Biochemist: The target is an endonuclease from Flavobacteriaceae, possibly a single domain of it: MKKSHVYFMTNKNNTVIYIGVTANLLKRVYEHKTKKYKSAFTSKYNCDKLVYFEEYSDITQAITREKQLKAGNRKKRKV

The starting nanobody, numbered sequentially along its chain, is: QVQLVESGGGSVQPGESLRLSCQASGRNSSPLITAWYRQAPGKQRELVARIFSEGNTNYGDSAWGRFTISRDNTRNTVYLQMTSLNVEDTAVYYCNGFVWSDDDDNILLAYWGRGTQVTVSS

Predicted starting complex, target first:
Amino acid sequence: MKKSHVYFMTNKNNTVIYIGVTANLLKRVYEHKTKKYKSAFTSKYNCDKLVYFEEYSDITQAITREKQLKAGNRKKRKV
Amino acid sequence: QVQLVESGGGSVQPGESLRLSCQASGRNSSPLITAWYRQAPGKQRELVARIFSEGNTNYGDSAWGRFTISRDNTRNTVYLQMTSLNVEDTAVYYCNGFVWSDDDDNILLAYWGRGTQVTVSS
């Protein structure tokens, strides 16, 4: 069974965190560190340090967790 | 636009306890992640404790077994309960928070408080 992750990447100065979901954490972290991952955010802020992750048995669980984290944003509660 | 304000610092004797508070305020001011860092004279800033909005915690090596981080969501305040203080805990303690960006759903931005002094002396 392929494991999935919610993960946090930060930049050199720890001023920004990018939150993502992946089915292959090691490959995704490598892509961030080598700048092969094509997110407009990671290009702008150079987030290449993995600082937190949570492991799940499948991608659906990881996506659900990501949504739970984002639901704490007060702006989104008004929708 | 987010402000983090520390309080509860002061002078105590070795073995005593102290509780620090970090209150977040301002527009869209509810941090997903709040942390306490400290910096002693001549040393690098180090993580003391971190708490996520859902309650998960991480502790730095200096806090092991003596400090507890907690949250009060109704007051938008994070606490650091420090017990069994010793002179090596003397430092400026800083609150750090990561708050959701207005512009991107996947981005958190860092904010820092001005710090509060903790002094442990006999």

Structural biologist: All the complexes are modelled, so structures and binding outcomes alike are predictions, not measurements.

Biochemist: What is your verdict on the nanobody swaps I33F+W100S+N106D+I107T: help, hindrance or neither?

Structural biologist: A large predicted hindrance, with no reliable binding arrangement. In the starting design, I33 in CDR1 rests on the target's F8. In CDR3, W100 covers the target's I19, L69, K70 and N73, N106 hydrogen-bonds to I19 and K70, and I107 meets V16 and F41. Losing hydrophobic bulk may hurt, but no single swap can be blamed.

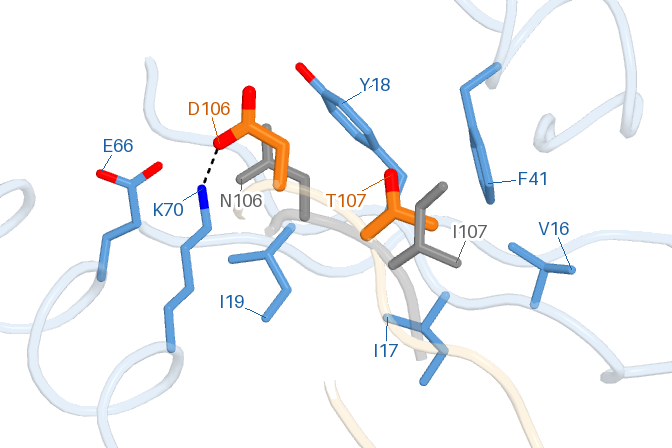
N106D and I107T near target residues V16, Y18, I19, F41 and K70, with old side chains gray, new ones orange and the target's residues blue. Each close-up shows one of several predicted models, with close polar atoms joined by dashes; the text follows the consensus of the predictions, so the two can differ.

Biochemist: How do you rate L108F, in CDR3?

Structural biologist: Harmful, by the prediction. L108 lies against the target's I17 and I19, with a backbone hydrogen bond to I17, as between paired strands. Phenylalanine keeps that bond but loses the packing on I17, while the binder's W100 leaves I19 and picks up the target's R74 and R77. The ring may crowd its neighbor.

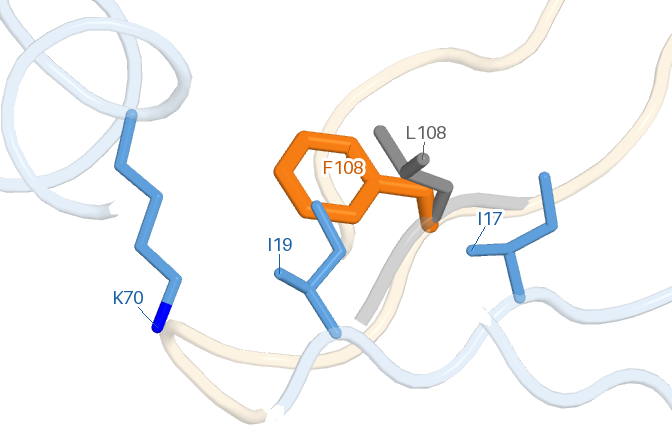
L108F beside target residues I17, I19 and K70.

Biochemist: With F98Y, is binding increased, decreased or unchanged?

Structural biologist: Predicted to be about unchanged. F98, in CDR3, sits on the target's V16 and I17. Tyrosine keeps I17 and gives up V16 for a hydrogen bond to the backbone of N14, apparently an even trade. The starting design stays.

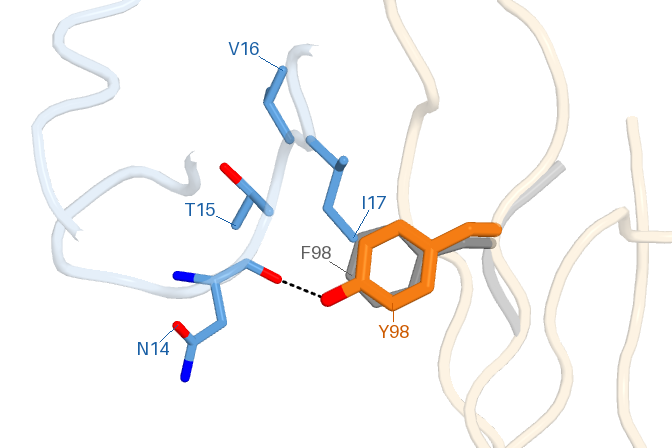
F98Y with target residues N14, T15, V16 and I17.

Biochemist: Does S30R+E54N+N56G+L108A affect binding?

Structural biologist: It doesn't appear to in the model, so it is not kept. R30 only grazes the target's N73. In CDR2, position 54 exchanges a salt bridge with the target's R65 for a hydrogen bond to Y52, and position 56 loses a faint touch on R65. A108 retains the backbone bond but no packing. New contacts, including the binder's L32 on the target's F8 and I19, may compensate.

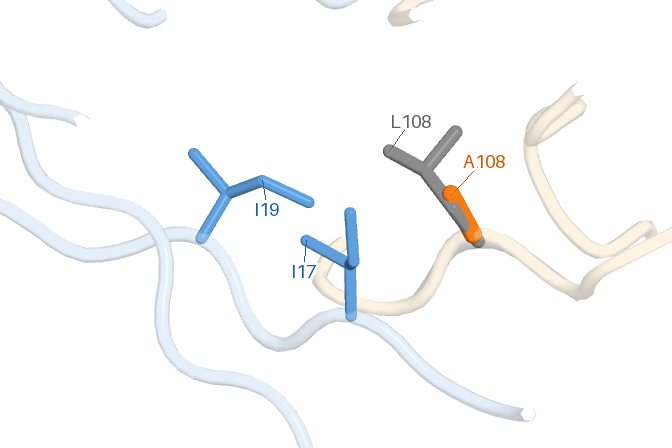
L108A next to target residues I17 and I19.

Biochemist: Is S30Y+E54D+I107D+A110L expected to enhance or reduce affinity?

Structural biologist: Expected to reduce it sharply, and the complex becomes uncertain. The swaps put a charge where I107 meets the target's V16 and F41, add bulk where A110 pairs with T15, and shorten the acid that reaches R65. S30 has no lasting contact to lose. The culprit is unresolved.

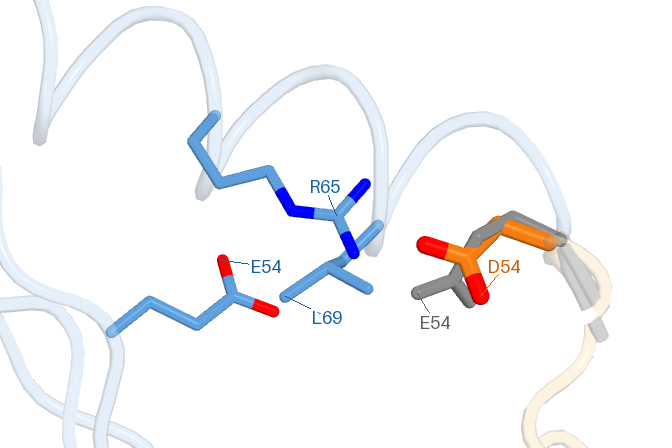
E54D, laid onto the earlier design's pose, with the target's E54, R65 and L69.

Biochemist: And your verdict on L108I?

Structural biologist: A major hindrance in the prediction, with no convincing placement on the target. Isoleucine matches leucine in size but branches right beside the backbone. I infer that this shape fits poorly where position 108 pairs with the target's I17 and packs against I19.

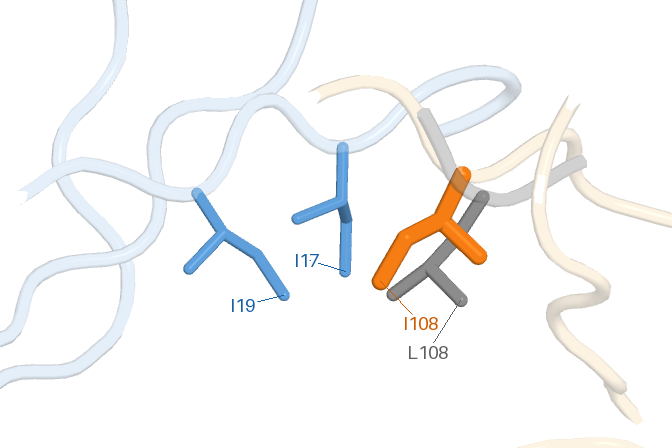
L108I alongside target residues I17 and I19.

Biochemist: Rate S30Q+S53F+E54D+A110S for me.

Structural biologist: Predicted to be beneficial, making this the best design so far. S53 in CDR2 has no stable contact, whereas F53 lies on the target's F8, Y52 and L69, a hydrophobic patch suited to a ring. Q30 stays free, and S110 preserves the packing and backbone bond with T15. The binder's D54 trades the R65 salt bridge for an unfavorable approach to the target's E54. F53 is the plausible source of the gain, though it isn't tested alone.

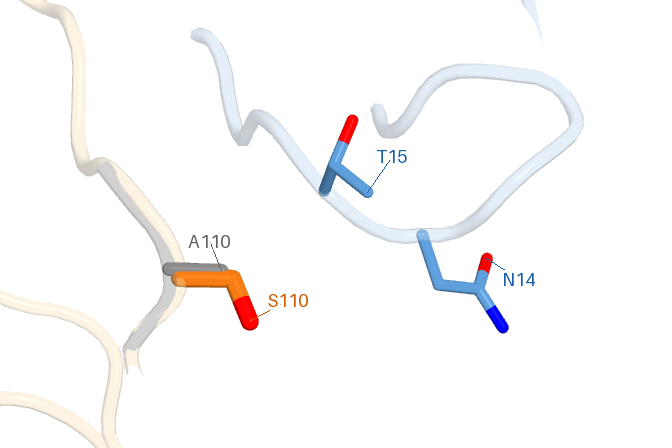
A110S by target residues N14 and T15.

Biochemist: On that new design, how would you classify the effect of L108V?

Structural biologist: Predicted binding is greatly decreased, and no dependable complex forms. L108 still holds the target's I17 and I19 before the swap. Smaller size is an unlikely full explanation, since alanine is tolerated alongside other swaps. Valine shares isoleucine's early branch, which again points to shape.

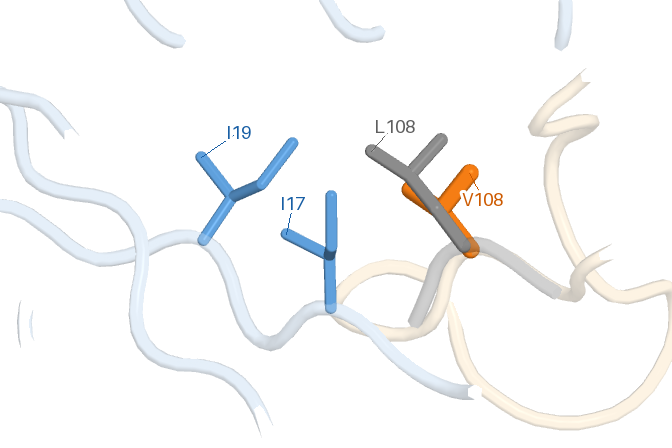
L108V near target residues I17 and I19.

Biochemist: Tell me whether D105N affects binding.

Structural biologist: It seems to: modelled binding weakens. D105, in CDR3, only brushes the target's F41, and asparagine brushes K70 instead. Such faint contacts don't explain the loss.

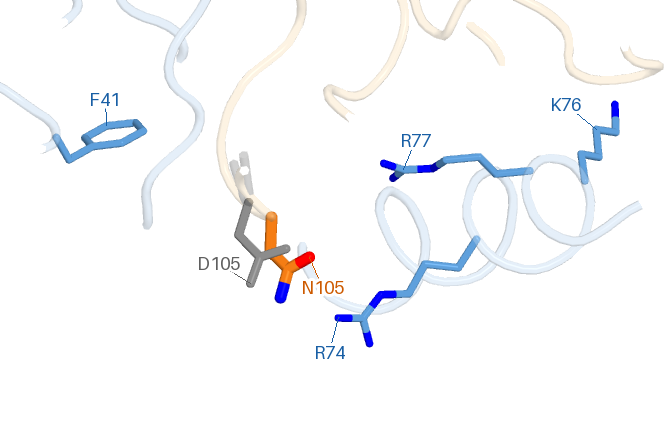
D105N with target residues F41, R74, K76 and R77.

Biochemist: Is L32R expected to be enhancing or reducing?

Structural biologist: Expected to be strongly reducing. In the best design so far, L32 in CDR1 leans on the target's F8. Arginine abandons that for a hydrogen bond to the backbone of L69, probably poor compensation for bringing a charge to a hydrophobic patch.

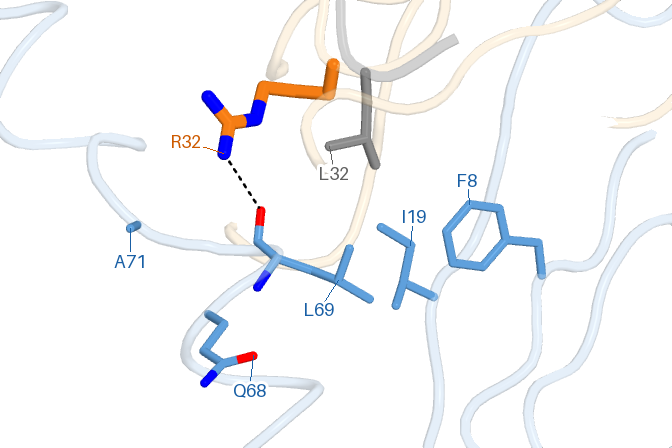
L32R among target residues F8, I19, Q68, L69 and A71.

Biochemist: Is L32F+I107K+L108V+L109A a help, a hindrance or neither?

Structural biologist: A severe predicted hindrance, leaving the binder's position unsettled. All the replaced residues make nonpolar contacts with the target: L32 with F8, I107 with V16, Y18, F41 and Y45, L108 with I17 and I19, and L109 with V16. L108V is very damaging by itself, so the others can't be judged.

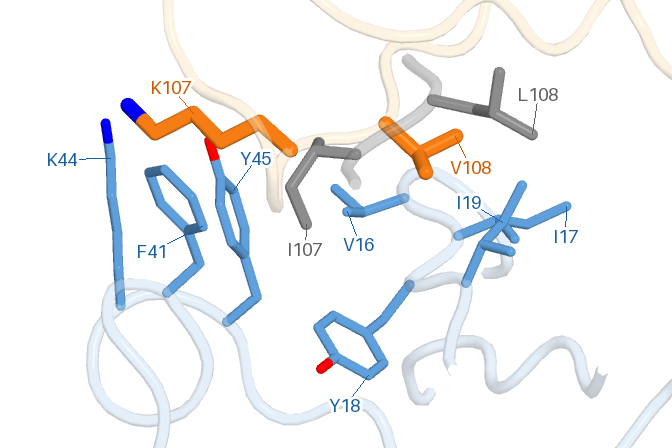
I107K and L108V, laid onto the earlier design's pose, with target residues V16, I17, Y18, I19, F41 and Y45.

Biochemist: What rating does S101E get?

Structural biologist: Harmful, according to the model. S101, in CDR3, has no regular partner. Glutamate just reaches the target's K76 without forming a salt bridge, and the binder's N28 gains a contact with K75. The contacts leave the decline unexplained.

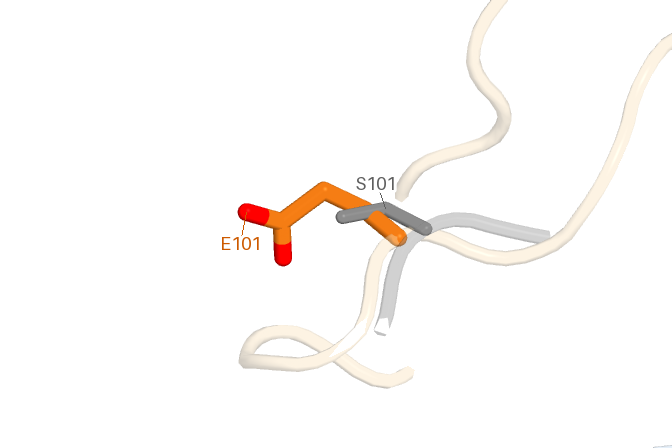
S101E, with no target residue close enough to be drawn.

Biochemist: Does D105P leave binding increased, decreased or unchanged?

Structural biologist: Increased, in the prediction, and it joins the best design so far. Where aspartate merely skims the target's F41, proline settles against it. Its nonpolar ring suits an aromatic partner and may also stiffen CDR3. Asparagine removes the same charge without benefit, so the gain probably comes from proline's shape.

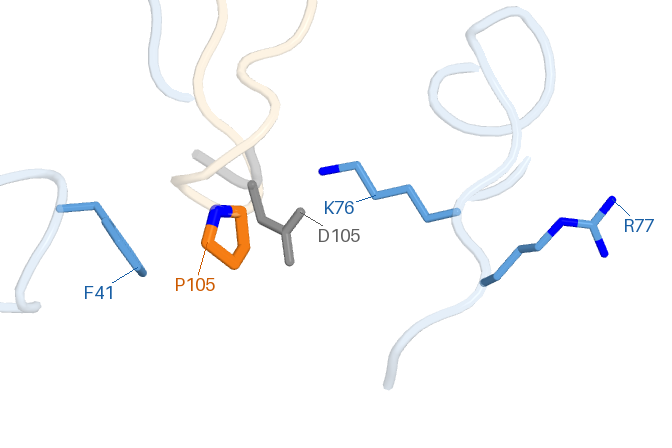
D105P with target residues F41, K76 and R77.

Biochemist: Does the binder's F52D make a difference?

Structural biologist: It seems to: predicted binding improves, and this swap is carried forward too. At the start, this CDR2 residue rests on the target's F8 and Y52, but by now F53 occupies that patch. Neither F52 nor its replacement holds a consistent contact, so the contacts offer no reason for the gain.

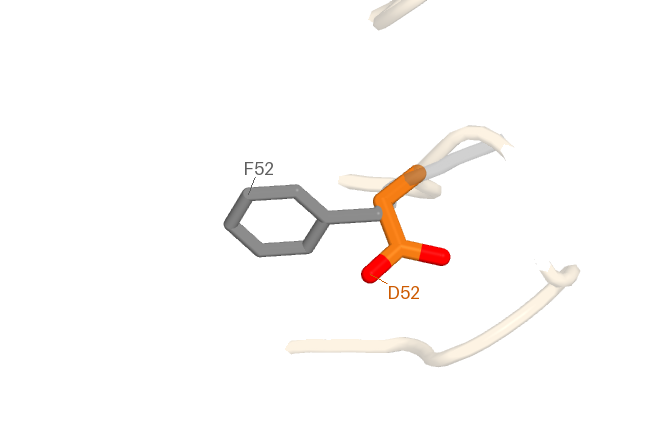
F52D, with no target residue near enough to be shown.

Biochemist: What is expected of F98I+W100L+D104S+N106H?

Structural biologist: A steep reduction in expected affinity, with no trustworthy complex. These CDR3 residues all engage the target. F98 covers T15, V16 and I17, and W100 covers I19, L69 and K70. D104 has a salt bridge with K44 and a hydrogen bond to Y45, while N106 bonds to I19, E66 and K70. Their separate costs can't be untangled.

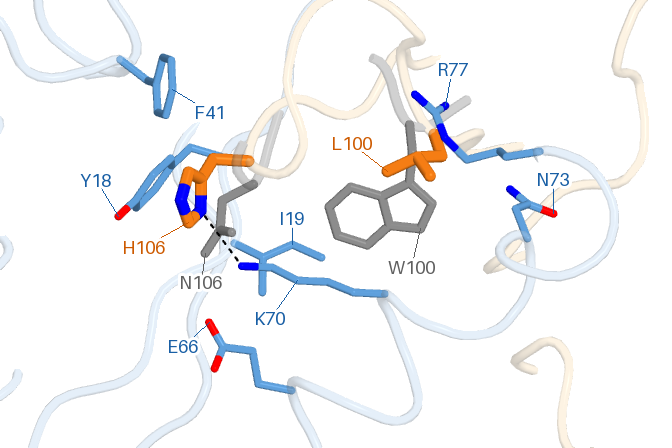
N106H and W100L amid target residues Y18, I19, E66, K70 and N73.

Biochemist: Could you give me your verdict on S110H?

Structural biologist: A large hindrance, as modelled, and the binder finds no clear seat. S110 packs against the target's T15 and pairs with its backbone. Alanine and serine both fit, whereas histidine and the earlier combination containing leucine fare badly, suggesting there is room only for a small side chain.

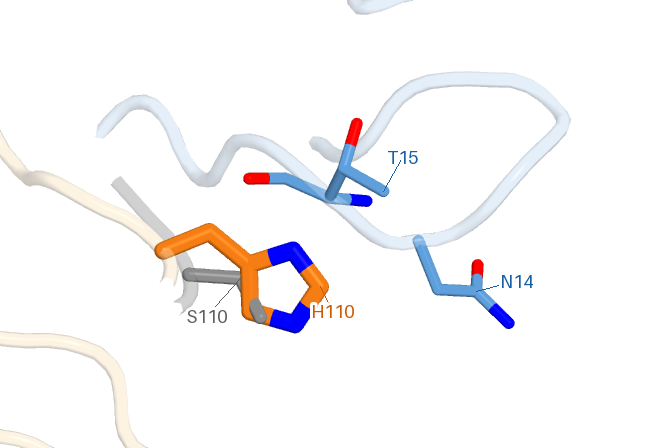
S110H, laid onto the earlier design's pose, beside target residues N14 and T15.

Biochemist: How does N106Y rate?

Structural biologist: Predicted to be harmful. Tyrosine keeps the packing on the target's Y18 and the backbone pairing with I19, and adds packing on E66. But it loses asparagine's side-chain hydrogen bonds to E66, K70 and the I19 backbone. A compact amide, able both to donate and to accept, seems to suit this polar spot better.

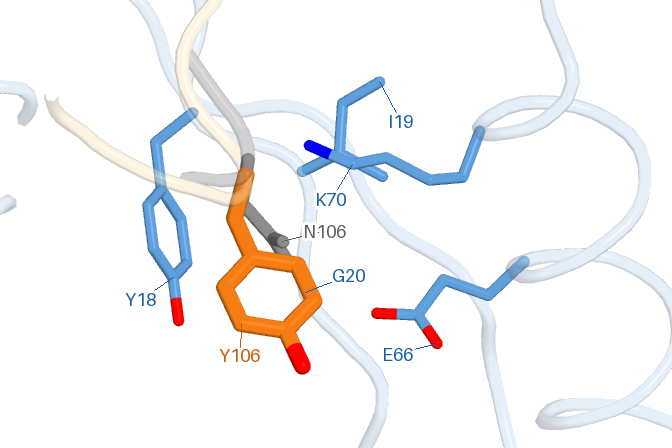
N106Y with target residues Y18, I19, G20, E66 and K70.

Biochemist: Which design is best overall?

Structural biologist: The one carrying S30Q+F52D+S53F+E54D+D105P+A110S. It is predicted to bind far better than the start, with a confidently modelled interface. Its D54 makes a salt bridge with the target's R65, though it remains near the target's E54. The sequence is: QVQLVESGGGSVQPGESLRLSCQASGRNSQPLITAWYRQAPGKQRELVARIDFDGNTNYGDSAWGRFTISRDNTRNTVYLQMTSLNVEDTAVYYCNGFVWSDDDPNILLSYWGRGTQVTVSS

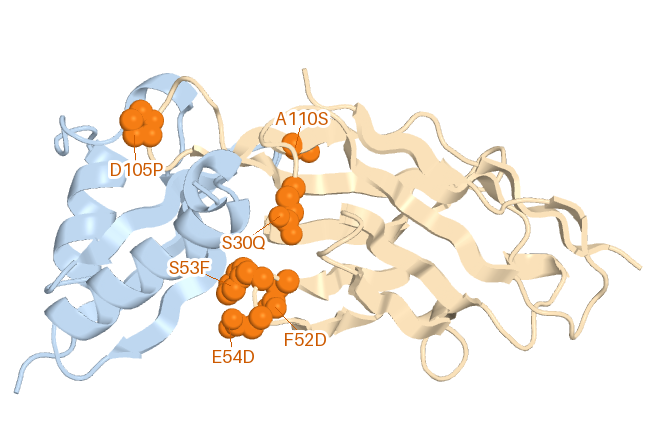
The whole final complex, with the target pale blue, the binder pale orange and side chains that differ from the start as orange spheres.

Biochemist: So what does this target want from a binder?

Structural biologist: The predictions favor a CDR3 that pairs its backbone with the target's T15, I17 and I19 through binder positions 110, 108 and 106. They prefer asparagine at 106, leucine at 108 and a small residue at 110. Around that strand, the best model uses an aromatic at 98, tryptophan at 100 over the target's I19, L69 and K70, and aliphatic residues at 107 and 109, although 100, 107 and 109 are never changed alone. Proline at 105 suits the target's F41, and aspartate at 104 meets K44 and Y45. Outside CDR3, the models favor leucine at 32 and probably phenylalanine at 53 for the patch around the target's F8, with aspartate at 52 for reasons unknown.

They argue against valine, isoleucine or phenylalanine at 108, bulk at 110, tyrosine at 106 and arginine at 32. Glutamate at 101 and asparagine at 105 are also disfavored, without a clear structural cause.